Nanobody replacements against an ABC transporter substrate-binding protein

The nanobody covers a surface of mixed character on this ABC transporter substrate-binding protein. One part is a nonpolar helix rich in methionine and alanine, which runs into a loop with accessible backbone groups. Beside it lie a tyrosine-bearing loop and acidic side chains on the strands.

Target sequence: MKKATLILLFCCAQSFAHPHSWIEMNTYIQGNEQEITSLYMVWEFDAMTTAYMLDGEDRSDPTMLKRLANSIAENMLGHHYFTYFYQDENPIKYRKAIDPDLTLKRGKATLRFDLPLAKPVPLNSDNLKLLIFDPTYYVDMSWNSATAIHLSDNMACNIRLEKPNPTPEQMAYAMALPIDADPDEALGQLFTETVYIDCHYNE

Starting nanobody: EVQLVESGGGLVQPGRSLTLSCAASGFTVSSAIMGWYRQAPGKQRELVAAIFRRHIAYADSVKGRFTISRDNAKNSIYLQMNSLRPEDTALYYCAAYDVAKKEKYWGQGTQVTVSS

Structure prediction before any mutation:
Amino acid sequence: MKKATLILLFCCAQSFAHPHSWIEMNTYIQGNEQEITSLYMVWEFDAMTTAYMLDGEDRSDPTMLKRLANSIAENMLGHHYFTYFYQDENPIKYRKAIDPDLTLKRGKATLRFDLPLAKPVPLNSDNLKLLIFDPTYYVDMSWNSATAIHLSDNMACNIRLEKPNPTPEQMAYAMALPIDADPDEALGQLFTETVYIDCHYNE
Amino acid sequence: EVQLVESGGGLVQPGRSLTLSCAASGFTVSSAIMGWYRQAPGKQRELVAAIFRRHIAYADSVKGRFTISRDNAKNSIYLQMNSLRPEDTALYYCAAYDVAKKEKYWGQGTQVTVSS
Repeated sequence: MKKATLILLFCCAQSFAHPHSWIEMNTYIQGNEQEITSLYMVWEFDAMTTAYMLDGEDRSDPTMLKRLANSIAENMLGHHYFTYFYQDENPIKYRKAIDPDLTLKRGKATLRFDLPLAKPVPLNSDNLKLLIFDPTYYVDMSWNSATAIHLSDNMACNIRLEKPNPTPEQMAYAMALPIDADPDEALGQLFTETVYIDCHYNE
Repeated sequence: EVQLVESGGGLVQPGRSLTLSCAASGFTVSSAIMGWYRQAPGKQRELVAAIFRRHIAYADSVKGRFTISRDNAKNSIYLQMNSLRPEDTALYYCAAYDVAKKEKYWGQGTQVTVSS
């Protein structure tokens, strides 16, 4: 399995990584009373990562942010948009991202895009869970709280956000990984947040 | 080119405090799992505290007395050791695992001796 550093997908050049990269996420579960149809993503990048994303870009060009948004979305296509959505542990597939958009406010970029499901997921589906993470663990992708996961009106779903709380033994294990270990396999979800989604039809 | 340099060890009386520092060069502490290990004579090296991103973990023997912290601007981690006990006597090592590069780094250690 080939892995790419998430920051390389947002930046034009291979340079030494800045000290800390993080994304604050808001995720909108879109659909109706019967089904989930898409995930609308809102990803806010830290100021340093934003600066790397814009390095070498012509900020006077009014089309620059849209072109960059399109490029980022295209680059993420081959990596499942770092999004892992499951029903009973089976992967839910996506179509290509729609209407990617990038805005700047107070030195921070916000990426927005719609991620349509290949097939709608019925609300009575069991064991829905969602993870969004960088498999190299270079970029810290996080939801601030369960309120950062938003439901469409009339969806009867309960959201539980599980934040990892690794034990000293798990931290020691992670630090002791042999050179040939695959961090994605070996670390599992020690450092990755999970959204559990429990839905049912409205009656 | 990677270095971890510990400092702040010494001889102290029980009940007193020390702060250990670990200055890193050649990699970025915020991108690594950073930890403090200790090894007392005749014992195995054990994890004392670790920090990665927002996650912090402590060994049960030091929980509530020790605090790990990270200063990204100085590319350093610290271990504040309060209410020291004779059983805290050990050589304390700074350690790092850079997940993206799959590389491990160890410092040479700084001695902490708690004795009346």

Residues are numbered sequentially along each chain, without an antibody numbering scheme. The structures and binding effects are all model predictions, and experiments could tell a different story. Each round is compared with the baseline, the best design up to that point.

1. His55Gln + Ile56Thr changes adjacent CDR2 residues. His55 lies against the target's Pro164, Pro166 and Phe191, while Ile56 has no lasting target contact. The pair is expected to help and enters the baseline. Gln55 keeps both prolines but leaves Phe191, Thr56 grazes Pro166, and binder Ser30 loses a hydrogen bond to the backbone of target His20. These contacts do not explain the gain.

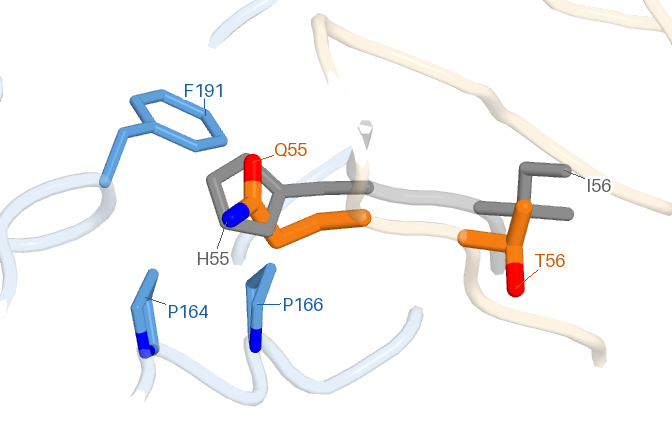
His55Gln + Ile56Thr, with old side chains gray, new ones orange, and target Pro164, Pro166 and Phe191 blue. These views use one predicted model apiece and draw its polar contacts as dashes; the discussion ignores those that don't recur across predictions.

2. Ile51Pro + Arg53Glu is also in CDR2. Ile51 only brushes target Met171, whereas Arg53 hydrogen-bonds to the target backbone at Tyr137 and Val139 and forms a salt bridge with Asp140. The variant is predicted to bind far worse and cannot be placed reliably. Glutamate would probably repel Asp140, and proline may distort the start of CDR2, so either could be responsible.

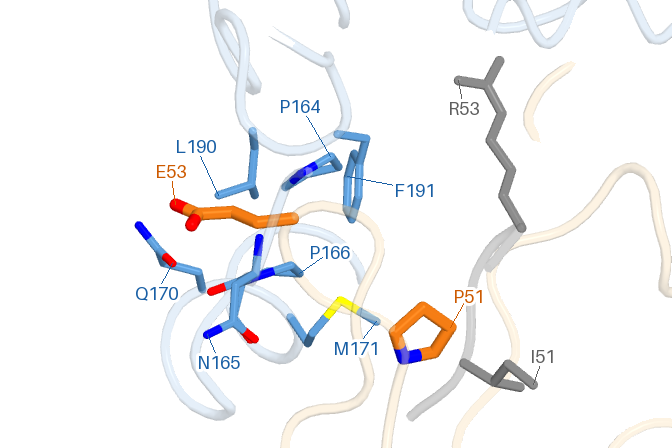
Ile51Pro + Arg53Glu overlaid on the baseline pose, with target Pro166, Met171 and Phe191.

3. Ala100Pro replaces a CDR3 residue that makes no steady contact with the target. Predicted binding improves, and the proline is carried forward. It rests against target Tyr138, although binder Lys102 and Lys104 lose hydrogen bonds to the target backbone at Ala181 and Ala176, respectively. Proline packs well on aromatic rings and restricts loop motion, which together may outweigh those losses.

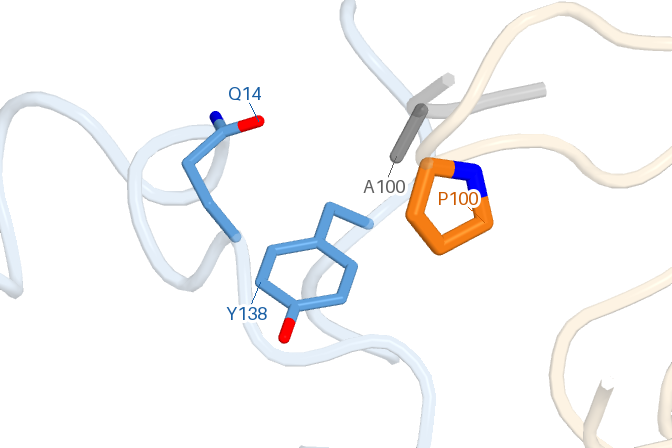
Ala100Pro with target Gln14 and Tyr138.

4. Lys102Arg alters a CDR3 side chain that leans on target Pro183. The replacement is expected to hurt badly. Arginine keeps that contact and adds a salt bridge to target Asp182, but the bridge between binder Arg53 and target Asp140 disappears. The new ion pair may come at the price of a more valuable one elsewhere.

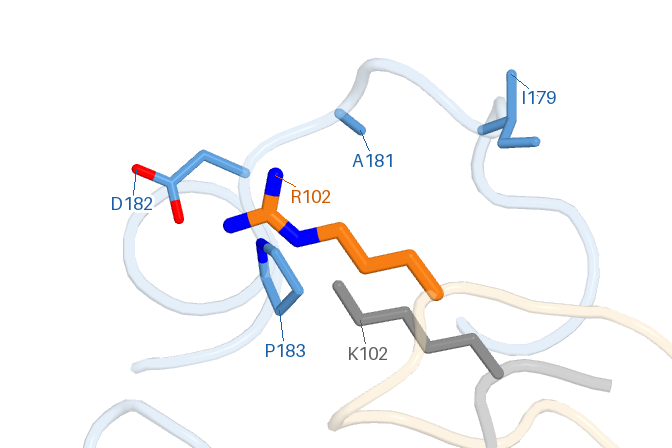
Lys102Arg with target Ile179, Ala181, Asp182 and Pro183.

5. Ile33Leu + Tyr97Arg + Val99Leu spans CDR1 and CDR3. Ile33 sits against target Ala174, Met175 and Phe191, Tyr97 against Met175 and Leu177, and Val99 against Tyr137. The combination is predicted to bind worse. Leu33 trades Phe191 for Met171, Leu99 stays on Tyr137, and Arg97 adds hydrogen bonds to the backbone of Ala174, Leu177 and Pro178. Binder Leu47, Lys102 and Lys104 each lose some packing, which may cancel the benefit of the new bonds.

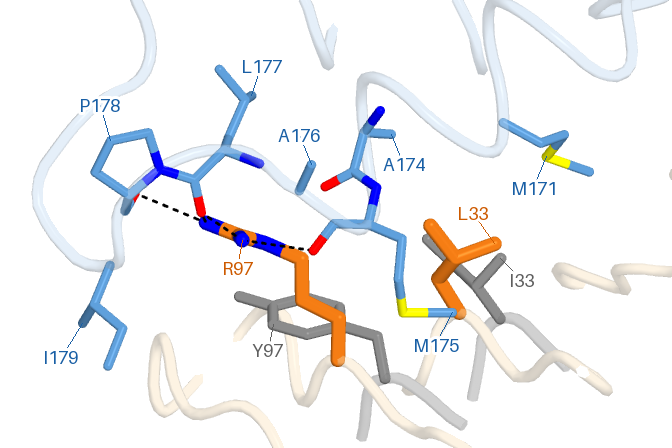
Ile33Leu + Tyr97Arg with target Met171, Ala174, Met175, Leu177 and Pro178.

6. Ile33Asp changes only the CDR1 residue that meets target Ala174, Met175 and Phe191. Modelled binding falls sharply, and no dependable complex emerges. The likely problem is a carboxylate having to shed water among nonpolar side chains that offer it no countercharge.

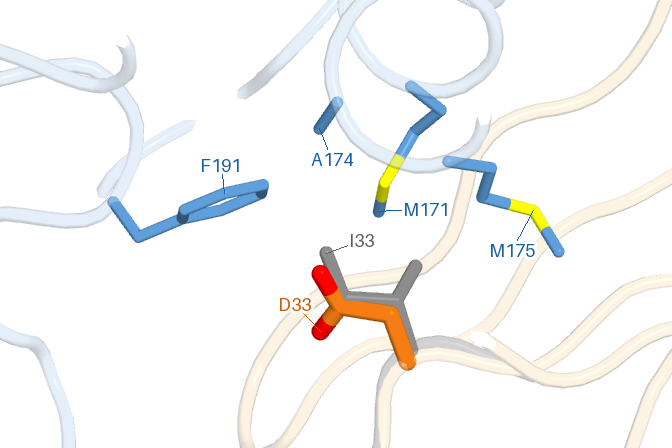
Ile33Asp overlaid on the baseline pose, with target Met171, Ala174, Met175 and Phe191.

7. Ile33Leu + Tyr97Arg replaces two residues that both touch target Met175, this time leaving Val99 alone. It is predicted to bind far worse than the baseline. Leu33 and Arg97 make the same contacts as in round 5, and binder Lys104 again swaps packing on target Ala176 for a hydrogen bond to its backbone. The comparison suggests that Val99Leu softened the loss in round 5.

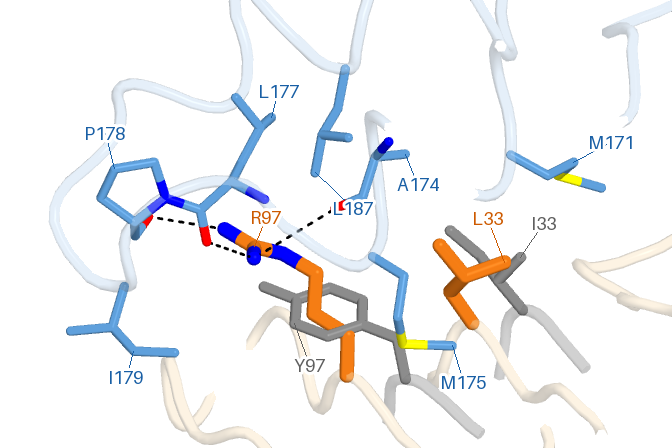
Ile33Leu + Tyr97Arg with target Ala174, Met175, Leu177, Pro178 and Ile179.

8. Val99Leu + Lys102Arg changes CDR3 residues that contact target Tyr137 and Pro183, respectively. The pair is expected to hurt, though less than Lys102Arg alone. Leu99 reaches both Tyr137 and Pro183, and Arg102 again pairs with Asp182. This time binder Arg53 keeps its salt bridge to target Asp140, which could account for the smaller loss.

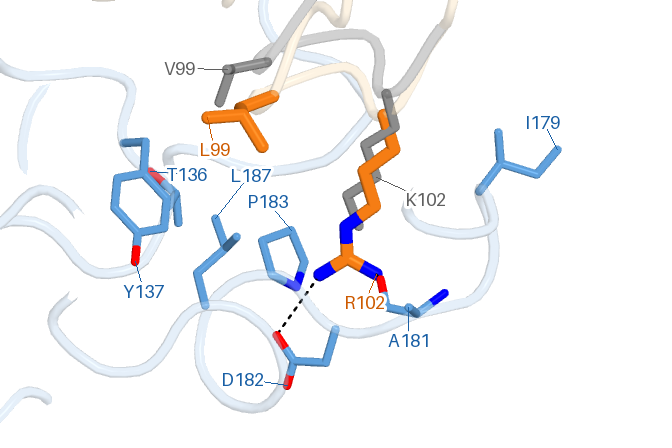
Val99Leu + Lys102Arg with target Tyr137, Asp182 and Pro183.

9. Phe52Gln + Tyr58Asp + Tyr97Phe replaces three aromatic residues. In CDR2, Phe52 meets target Phe191 and Tyr58 skims Pro168; in CDR3, Tyr97 covers Met175 and Leu177. Predicted binding is much worse, with no trustworthy placement on the target. Loss of the aromatic contact with Phe191 is a plausible cause, but the three effects cannot be separated.

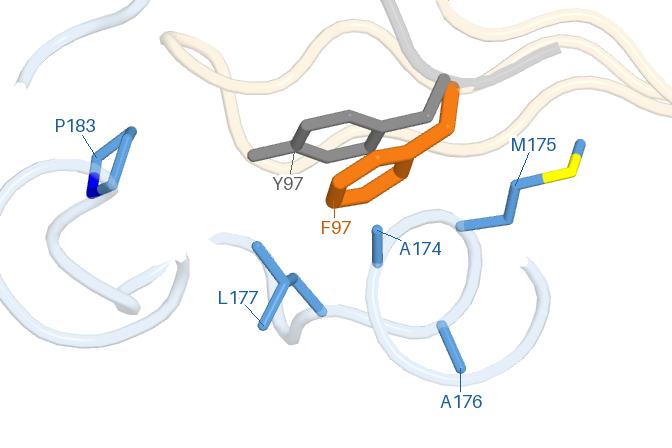
Tyr97Phe overlaid on the baseline pose, with target Met175, Leu177 and Pro183.

10. Gly35Val + Thr56Tyr + Lys101Val makes one replacement in each CDR. Gly35 lightly touches target Met175, Thr56 grazes Pro166 and Met171, and Lys101 has no regular partner. The set is expected to hurt. Val35 now presses on Met175, while Tyr56 stays marginal and Val101 remains unengaged. Binder Tyr37 loses Met175 and Ile33 loses Ala174, so the added bulk at position 35 may displace its neighbours from the helix.

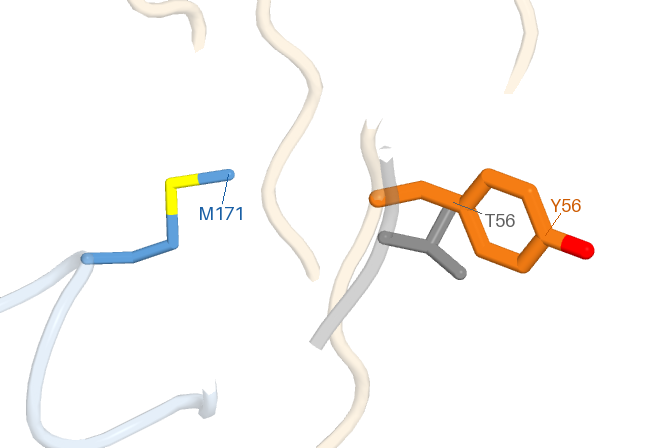
Thr56Tyr with target Met171.

11. Ile33Phe + Arg54Asn + Ala95Met also involves all three CDRs. Ile33 lies on the target helix and Phe191, Arg54 forms salt bridges with target Asp140 and Glu193, and Ala95 just reaches Met175. This variant is predicted to bind far worse, and its bound arrangement is uncertain. Asparagine cannot supply those salt bridges, and two larger side chains may crowd Met175.

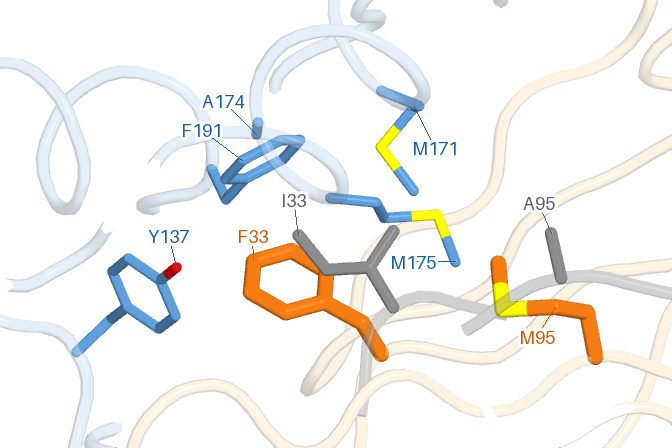
Ile33Phe + Ala95Met with target Met171, Ala174, Met175 and Phe191.

12. Ile33Leu + Tyr97Arg + Lys104Thr revisits the two residues on target Met175 and adds a CDR3 replacement. Lys104 rests on target Ala176 and hydrogen-bonds to the backbone of Leu177. The combination is predicted to bind better and becomes the baseline. Leu33 contacts Ala174 and Met175, Arg97 bonds to the backbone of Met175 and Leu177, and Thr104 both packs against Met175 and bonds to its backbone. Only Lys104Thr distinguishes this design from round 7, so it makes the difference in this setting. A short, neutral threonine may accommodate Arg97 better than a long, positive lysine reaching for the same stretch of backbone.

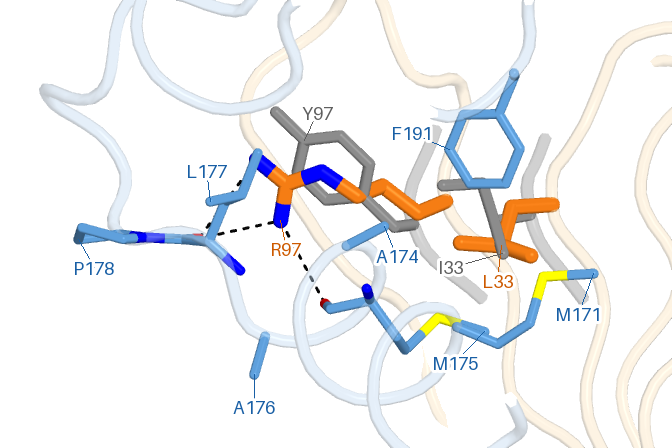
Ile33Leu + Tyr97Arg with target Ala174, Met175, Ala176 and Leu177.

13. Arg97Phe replaces the arginine that lies along target Met175 and Leu177 and hydrogen-bonds to their backbone. It is expected to hurt severely, and the model finds no convincing binding position. Phenylalanine offers nonpolar surface but no side-chain donors, suggesting that this baseline depends on those hydrogen bonds.

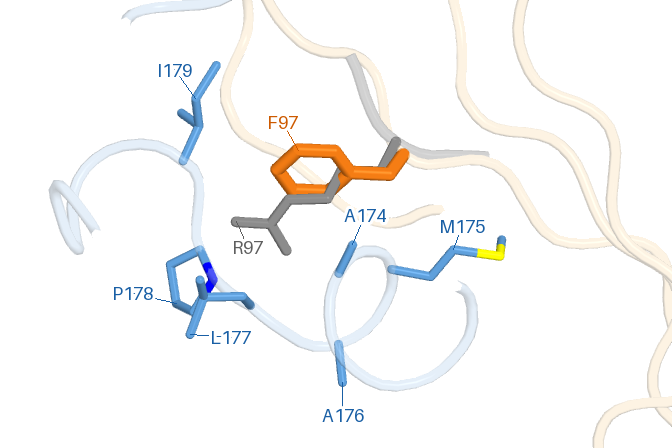
Arg97Phe with target Met175, Ala176, Leu177 and Pro178.

14. Leu33Ile + Arg97Phe + Pro100Glu changes Leu33 on target Ala174 and Met175, Arg97 on Met175 and Leu177, and Pro100 on Tyr137 and Tyr138. The variant is predicted to bind far worse. Ile33 additionally reaches Leu187 and Phe191, Phe97 keeps the packing without the hydrogen bonds, and Glu100 bonds to Tyr138 but leaves Tyr137. Read alongside round 13, the extra contacts apparently fail to make up for removing the arginine.

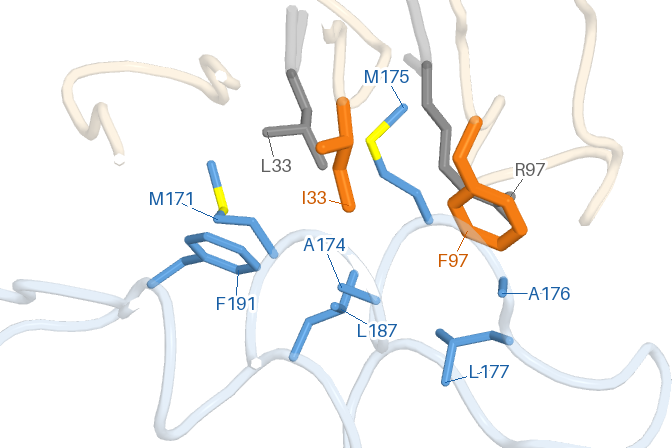
Leu33Ile + Arg97Phe with target Met175, Leu177, Leu187 and Phe191.

15. Ser30Tyr + Leu33Tyr puts two tyrosines into CDR1, where Ser30 touches target His20 and Leu33 touches Ala174 and Met175. A large drop in binding is predicted, with no well-defined complex. Tyrosine may be too bulky at position 33, as phenylalanine may be in round 11, though neither aromatic replacement is tested alone.

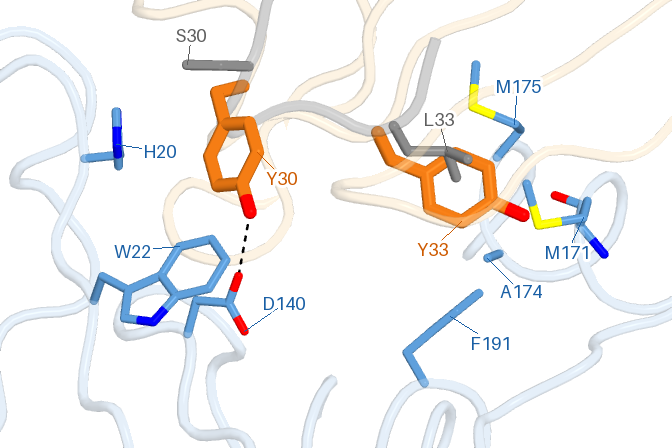
Ser30Tyr + Leu33Tyr with target His20, Trp22, Ala174 and Met175.

The best design is the one from round 12, carrying Ile33Leu + His55Gln + Ile56Thr + Tyr97Arg + Ala100Pro + Lys104Thr. It is predicted to bind far better than the starting nanobody, and its interface is modelled with confidence.

Final nanobody: EVQLVESGGGLVQPGRSLTLSCAASGFTVSSALMGWYRQAPGKQRELVAAIFRRQTAYADSVKGRFTISRDNAKNSIYLQMNSLRPEDTALYYCAARDVPKKETYWGQGTQVTVSS

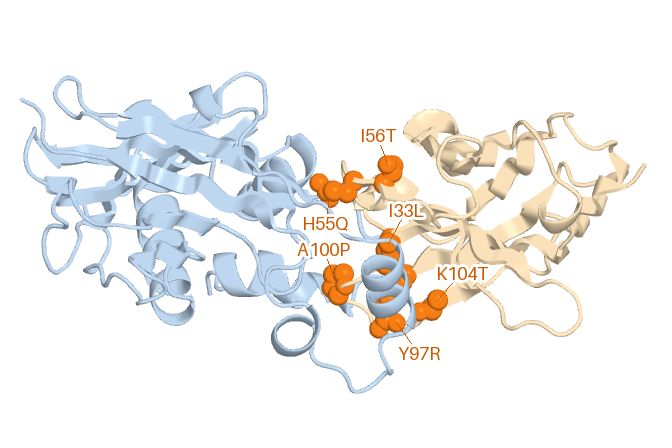
The final complex, with the target pale blue, the binder pale orange, and side chains that differ from the start as orange spheres.

Against this target, the predictions favor a close nonpolar fit over the helix bearing Met171 and Met175, supplied by binder Leu33, Ala50, Phe52 and the framework residues Tyr37 and Leu47. Position 33 suits leucine or isoleucine. At the end of that helix, the preferred arrangement is arginine at 97 with threonine at 104, both hydrogen-bonding to the target backbone. These are best chosen together, since the variants combining Arg97 with Lys104 fare poorly.

Elsewhere, the favored designs keep binder Arg53 and Arg54 facing the acidic patch of target Asp140 and Glu193, and place proline at 100 against target Tyr137 and Tyr138. Gln55 and Thr56 are expected to help as a pair near target Pro166.

The predictions argue against aspartate at binder position 33, phenylalanine in place of Arg97, and arginine at 102. Less certainly, because the replacements come in groups, they discourage aromatics at 33, extra bulk at 35 or 95, and removing either CDR2 arginine. A new salt bridge or hydrogen bond needs to be weighed against whatever the rest of the interface gives up.